A leucine at the very end of the target chain sits at the heart of this binding site, with several nanobody side chains gathered around it. The target is an MCM AAA-lid domain-containing protein from Tetrapoda, possibly a single domain of it.

Target sequence: MSATARKRKEELAQALKKLIQSKGKTPALKYQQLFEDLRAQSDSAITKDMFDEALHALADEDYLTVTGKTVRLL

Starting nanobody (VHH): QVQLVESGGGLVQAGGSLRLSCAASGSISSILNMGWYRQAPGKQRDFLAVIFSDGTLEYADSVKGRFTISRDNAKNTAYLQMNSLKVEDTAVYYCAARFESNPGIRYWGQGTQVTVSS

Folding the sequences together gives this model.
Amino acid sequence: MSATARKRKEELAQALKKLIQSKGKTPALKYQQLFEDLRAQSDSAITKDMFDEALHALADEDYLTVTGKTVRLL
Amino acid sequence: QVQLVESGGGLVQAGGSLRLSCAASGSISSILNMGWYRQAPGKQRDFLAVIFSDGTLEYADSVKGRFTISRDNAKNTAYLQMNSLKVEDTAVYYCAARFESNPGIRYWGQGTQVTVSS
């Protein structure tokens, strides 16, 4: 993975983290709504694969869990 | 202004059981979730279990079937029942929680040592 690709992935994961935090006290967030919201905030096209990768990265660091279509902040 | 305090750690033989408690105190708003993590020397902190405000439970695969999380909302306390303990369960166990007043911050307890001897 190139340094530019790694930086872009880290930036998208940080943007997703901030988006999730802005949802406040909601215990369960809808996957599709998060995806659409992140796309709406971005100047670049965000694919489903890019979103899934960012989501997986946050899950790997125990920031959130994903079960079915539901995302929960840990 | 918020404090999490773990208790119930100690020395136990392999195959034994322990029950950990985590009490939240101070200026507590509604609890969004409470969870348990552990860290063995030289390792990263690992997620174990969490209970969410809607009652949903999540467990790490490594502890499913052996560990059970529960809570007592009246006491603002979460529990971790640990059964069939193994030497590899030896670690410092941490409680963590998120609160409605500051949902972007995960608060941590001081940790309690669990040592499993063969």

All structures and binding outcomes here are computed rather than measured. Numbering is sequential along each chain, not by an antibody scheme.

At the start, the binder's Phe47, Val50, Arg98 and Arg106 surround that leucine, target Leu74. In CDR2, Phe52, Asp54 and Thr56 meet target Arg72. Each round is compared with the parent, the best design so far.

## Round 1: Positions 33 and 52

Asn33→Ser with Phe52→Tyr produces much weaker predicted binding. In CDR1, Asn33 hydrogen-bonds to the backbone of target Leu73, whereas the shorter serine makes no lasting contact. Tyr52 still lies against target Arg72 and adds its own bond to the Leu73 backbone, but this does not rescue the pair.

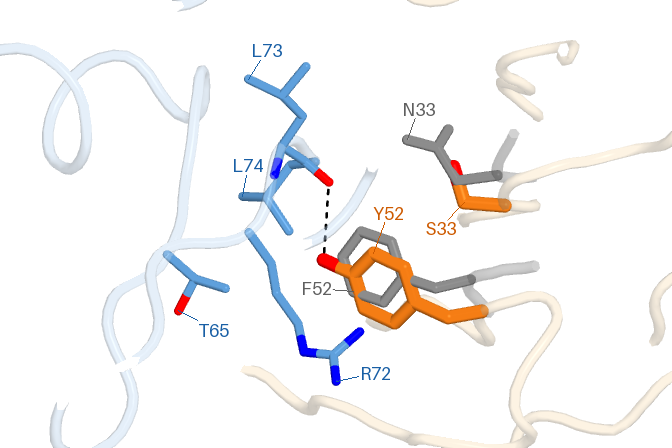
Asn33→Ser and Phe52→Tyr near target Thr65, Arg72, Leu73 and Leu74, with old side chains gray, new ones orange and target residues blue. These views use one predicted model apiece and draw its polar contacts as dashes; the text follows the consensus of the predictions, so the two can differ.

## Round 2: Positions 52 and 56

The variant with Phe52→Asp and Thr56→Asn is predicted to bind far less tightly than the parent. Asp52 only grazes target Arg72, Asn56 loses threonine's hydrogen bond to it, and the binder's Asp54 salt bridge disappears. Extra negative charge seems a poor replacement for the original fit around this arginine.

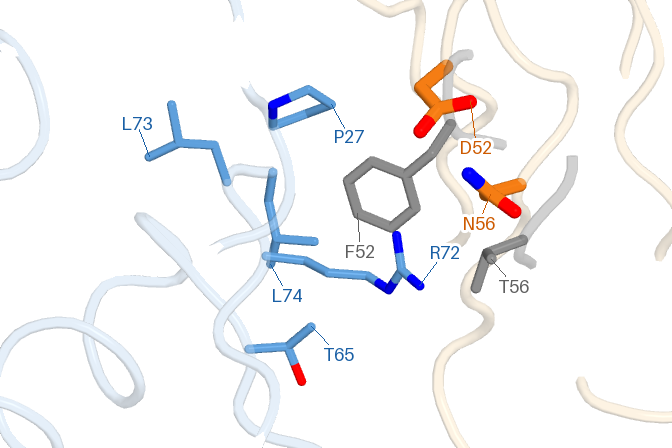
Phe52→Asp and Thr56→Asn beside target Arg72 and its neighbors.

## Round 3: Position 100

The prediction for Glu100→Gln is flat, so the parent stays. Both side chains at this CDR3 position rest against target Lys25, suggesting that the negative charge contributes little.

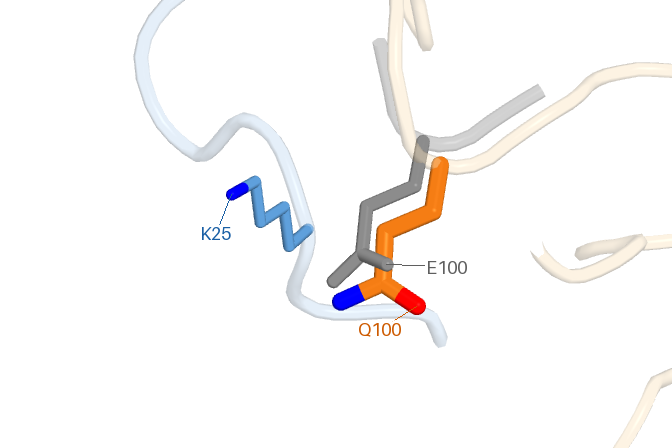
Glu100→Gln beside target Lys25.

## Round 4: Position 106

The Arg106→Val variant is expected to bind less tightly than the parent. Arginine reaches from CDR3 to hydrogen-bond with the backbones of target Asp62 and Leu74, and also leans on Leu74. Valine, short and without side-chain donors, keeps none of these contacts, which probably explains the decline.

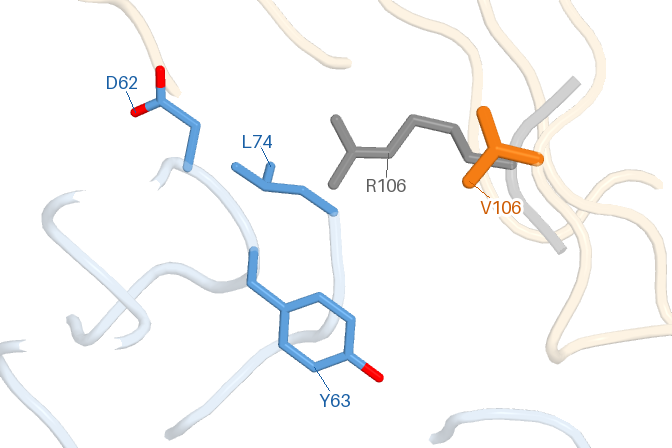
Arg106→Val near target Asp62, Tyr63 and Leu74.

## Round 5: Position 56

Thr56→Asp makes a worse predicted binder than the parent. A salt bridge to target Arg72 replaces threonine's hydrogen bond and packing, and binder Arg106 loses its bond to target Leu74. The charge pair may not repay the lost packing and the cost of stripping water from a carboxylate.

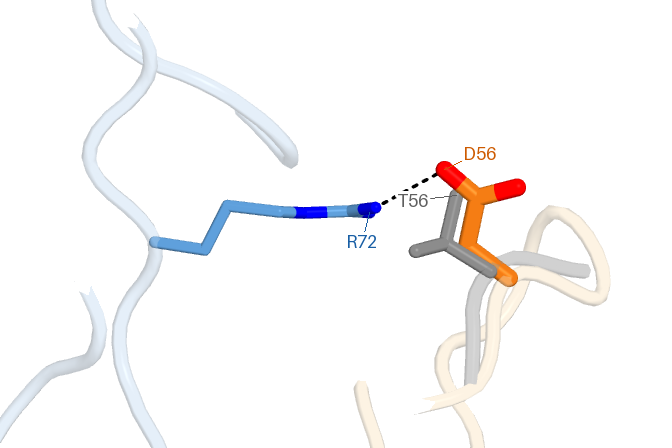
Thr56→Asp beside target Arg72.

## Round 6: Position 56

Thr56→Glu produces essentially unaltered predicted binding and is not kept. Glutamate gives up the hydrogen bond to target Arg72 but, unlike aspartate, preserves the packing, perhaps through its extra methylene group.

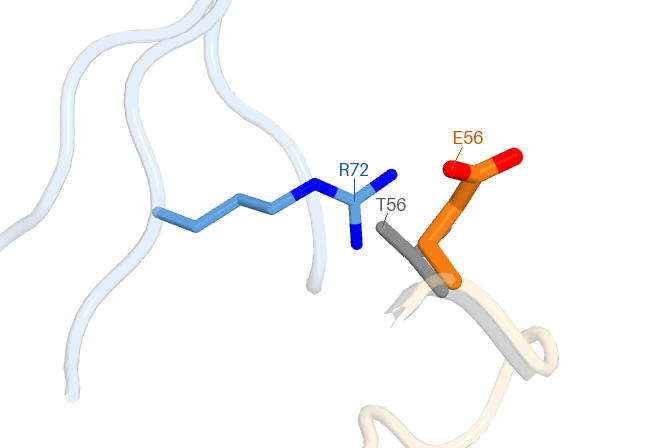
Thr56→Glu beside target Arg72.

## Round 7: Positions 58 and 104

The variant with Glu58→Ile and Gly104→Ala is predicted to bind more tightly and becomes the parent. In CDR2, Glu58's hydrogen bond to target Thr67 gives way to glancing contacts with Thr65, Thr67 and Arg72. In CDR3, alanine settles against target Gln21, which glycine only brushes. Binder Arg106 loses its bond to target Leu74. Removing a charge from the interface or stiffening CDR3 could each help, but neither substitution is tested alone.

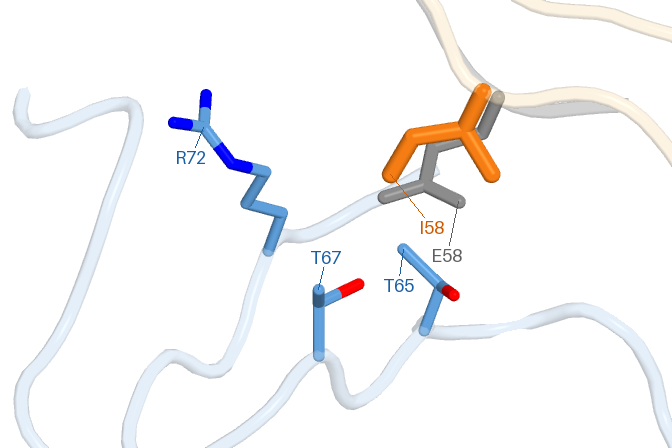
Glu58→Ile near target Thr65, Thr67 and Arg72.

## Round 8: Positions 33 and 106

For Asn33→Phe with Arg106→Trp, predicted binding is sharply down. The variant cannot be placed reliably on the target, so its contacts are unknown. Both original residues hydrogen-bond to target backbone, at Leu73 and Asp62 respectively, and bulky rings plausibly fit those roles poorly.

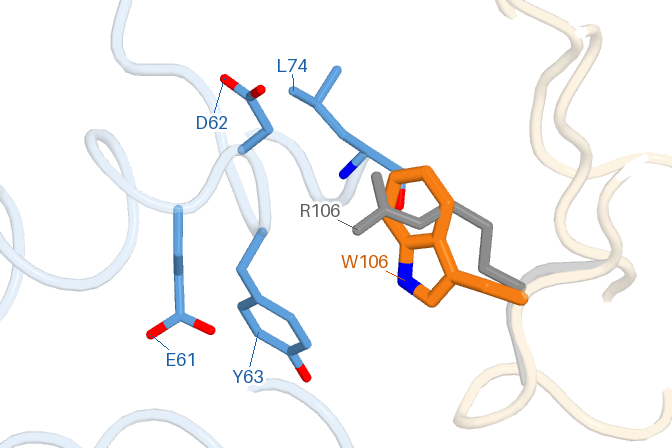
Arg106→Trp, overlaid on the parent's pose, near target Glu61, Asp62, Tyr63 and Leu74.

## Round 9: Position 100

The Glu100→Asp variant is expected to bind about as tightly as the parent, which stays. Aspartate keeps the packing against target Lys25 and adds a salt bridge. Competition from water may leave that bridge worth little.

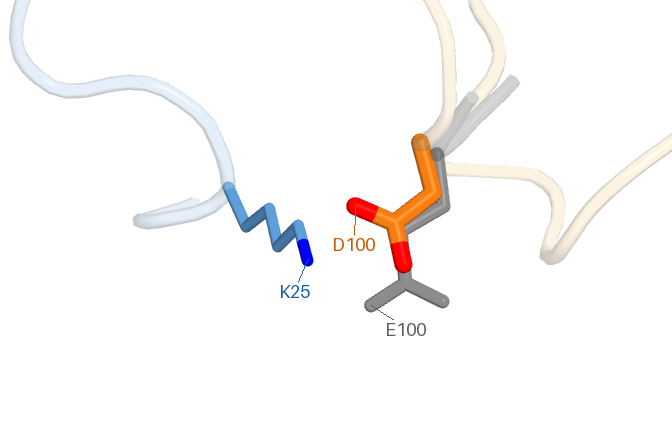
Glu100→Asp beside target Lys25.

## Round 10: Position 103

Pro103→Val makes a better predicted binder and is carried forward. Both residues sit against target Gly24. Elsewhere in CDR3, Arg106 regains its bond to the target Leu74 backbone, while Ala104 eases away from target Gln21. Removing proline's ring may let the loop settle differently, though the contacts alone do not explain the gain.

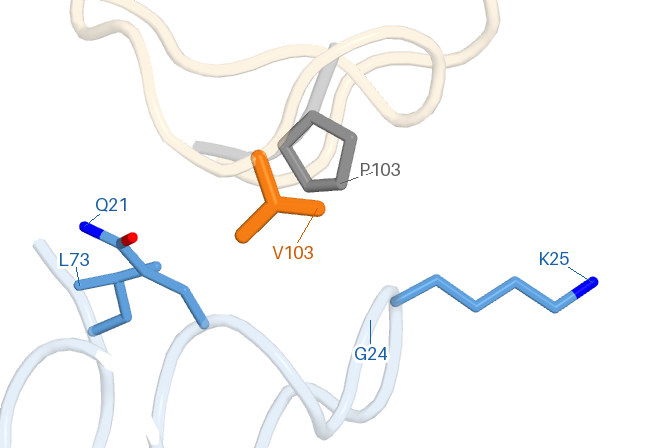
Pro103→Val near target Gln21, Gly24, Lys25 and Leu73.

## Round 11: Positions 32 and 105

Leu32→Tyr with Ile105→Val produces no clear change in predicted binding. In CDR1, Leu32 rests on target Lys25. Tyrosine also reaches Pro27 and Leu73 and hydrogen-bonds to the Thr26 backbone, while binder Phe47 and Phe52 gain contacts too. Position 105 in CDR3 makes no stable contact either way. Neither substitution is kept.

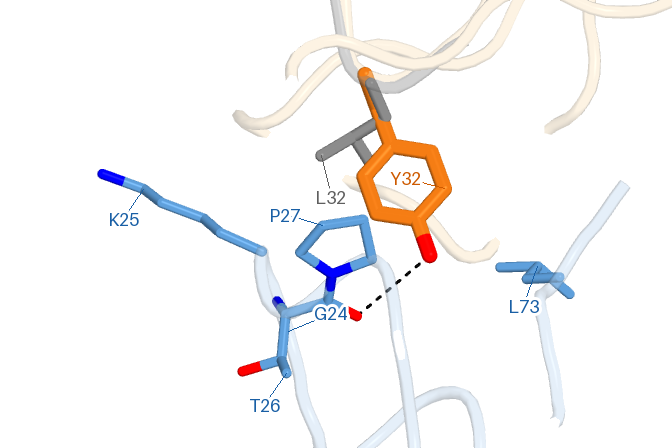
Leu32→Tyr near target Lys25, Thr26, Pro27 and Leu73.

## Round 12: Positions 32 and 57

The variant with Leu32→Tyr and Leu57→Thr is predicted to bind about as tightly as the parent and is set aside. Tyrosine repeats its contacts, and binder Phe52, Val103 and Ala104 gain packing. Neither residue at CDR2 position 57 engages the target consistently.

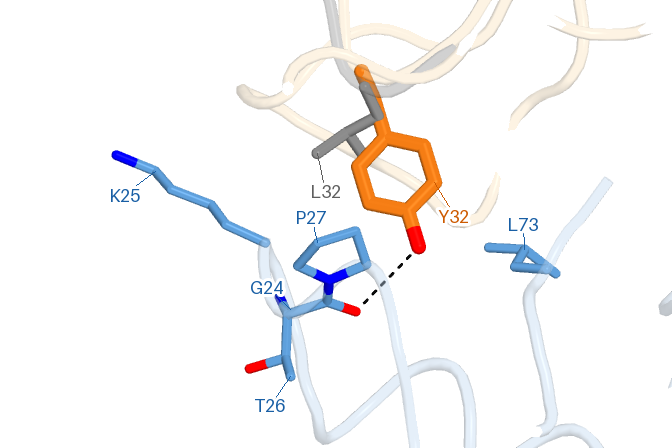
Leu32→Tyr beside the target's Gly24 to Pro27 stretch and Leu73.

## Round 13: Position 32

For Leu32→Tyr alone, predicted binding is flat and the parent stays. The same contacts with target Lys25, Thr26, Pro27 and Leu73 appear, so the earlier companion substitutions are probably not masking a benefit. Added contacts need not mean higher predicted affinity.

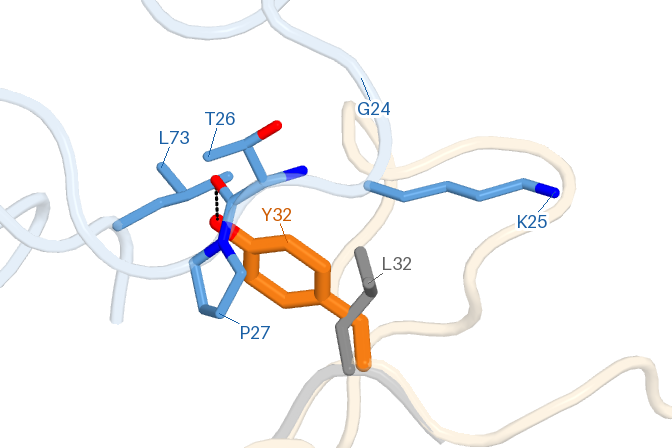
Leu32→Tyr with target Gly24, Lys25, Thr26, Pro27 and Leu73.

## Round 14: Position 101

The Ser101→Ala variant is expected to bind much like the parent and is not kept. Neither side chain at this CDR3 position holds a target contact. Binder Arg106 again loses its bond to target Leu74, suggesting that this particular bond is not decisive.

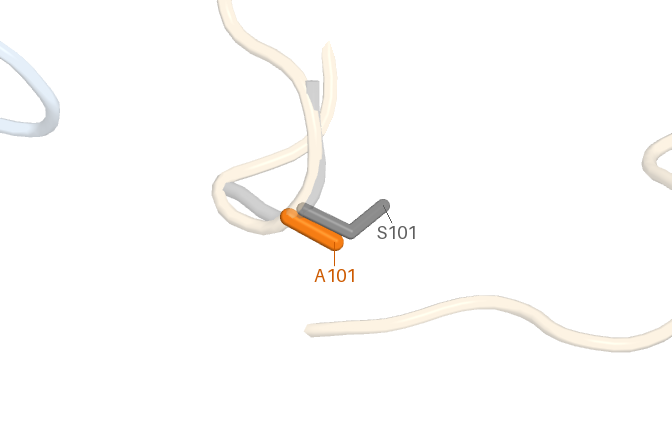
Ser101→Ala, with no target residue close enough to be drawn.

## Round 15: Position 100

Glu100→Ser makes about as good a predicted binder as the parent, which is retained. Even this small, uncharged residue stays against target Lys25, so length seems to matter as little as charge.

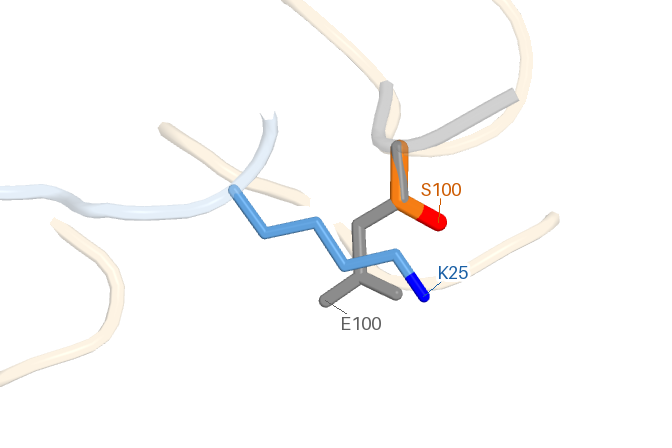
Glu100→Ser beside target Lys25.

## Round 16: Positions 56 and 104

Thr56→Glu with Ala104→Leu produces much weaker predicted binding. Glu56 swaps the hydrogen bond to target Arg72 for a salt bridge, Leu104 presses on target Gln21, and Ile58 meets target Thr65. Meanwhile, binder Asp54 leaves target Pro27 and Arg106 loses its bond to target Leu74. Since Glu56 is tolerated in round 6, crowding by leucine is a reasonable suspicion, but the parent has changed and the cause is not isolated.

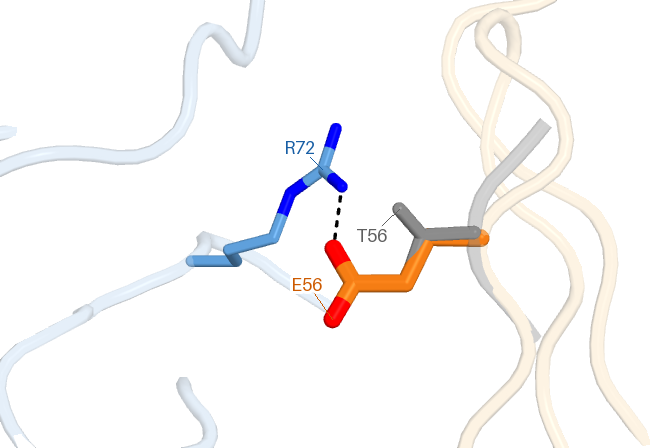
Thr56→Glu beside target Arg72.

## Round 17: Positions 33 and 58

The variant with Asn33→Ser and Ile58→Val is predicted to bind less tightly than the parent. Serine loses the hydrogen bond to the target Leu73 backbone, and valine merely skims target Thr65 and Thr67. Binder Phe47 and Phe52 gain packing, while Asp54 loses its packing against target Pro27. The missing backbone bond echoes round 1, though either substitution could contribute.

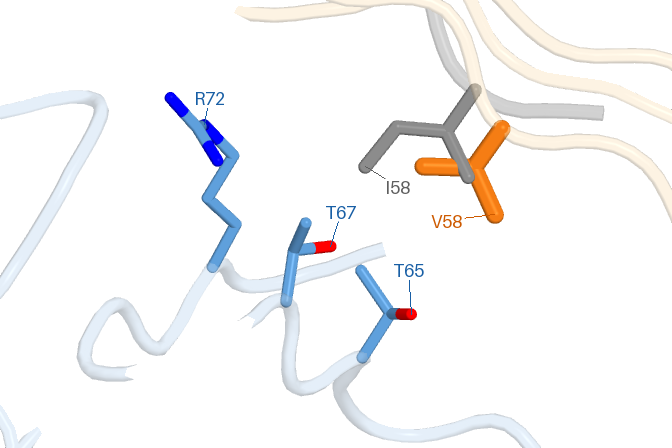
Ile58→Val near target Thr65, Thr67 and Arg72.

## The resulting design

The best design is the parent from round 10, carrying Glu58→Ile, Pro103→Val and Gly104→Ala. It is predicted to bind far better than the starting nanobody.

Final sequence: QVQLVESGGGLVQAGGSLRLSCAASGSISSILNMGWYRQAPGKQRDFLAVIFSDGTLIYADSVKGRFTISRDNAKNTAYLQMNSLKVEDTAVYYCAARFESNVAIRYWGQGTQVTVSS

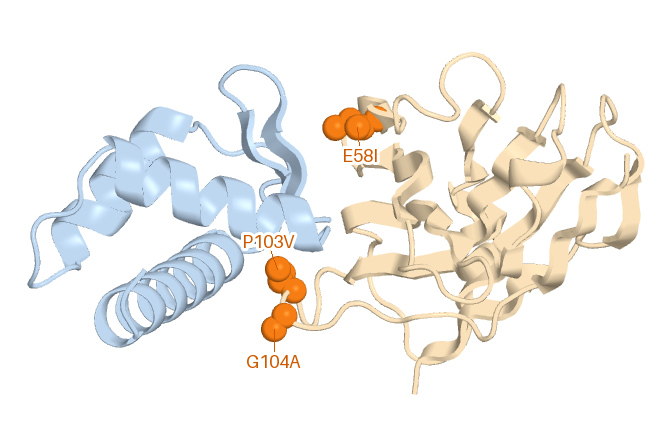
The final complex, with the target pale blue, the binder pale orange and the substituted side chains as orange spheres.

## What this target wants

The predictions favor a binder that holds the target's last residues by both backbone and side chains. Framework Phe47 and Val50 offer hydrophobic surface to target Leu74, while Asn33, Arg98 and Arg106 hydrogen-bond to target backbone. Of these, only Arg106 is tested alone, and its long, polar side chain is preferred to valine. Every variant lacking Asn33 fares worse, though each carries a second substitution.

Around target Arg72, the favored arrangement is an aromatic ring at binder position 52, an acid at 54 and a residue that preserves packing at 56, such as threonine. The predictions also favor valine at 103 and the pairing of isoleucine at 58 with alanine at 104. Positions 32, 57, 100, 101 and 105 accept the substitutions tried without clear gain.

The predictions argue against Asp56 and Val106, and against the pairs Ser33 with Tyr52 or Val58, Asp52 with Asn56, Phe33 with Trp106, and Glu56 with Leu104. They favor preserving the backbone hydrogen bonding and close packing over adding salt bridges or bulk.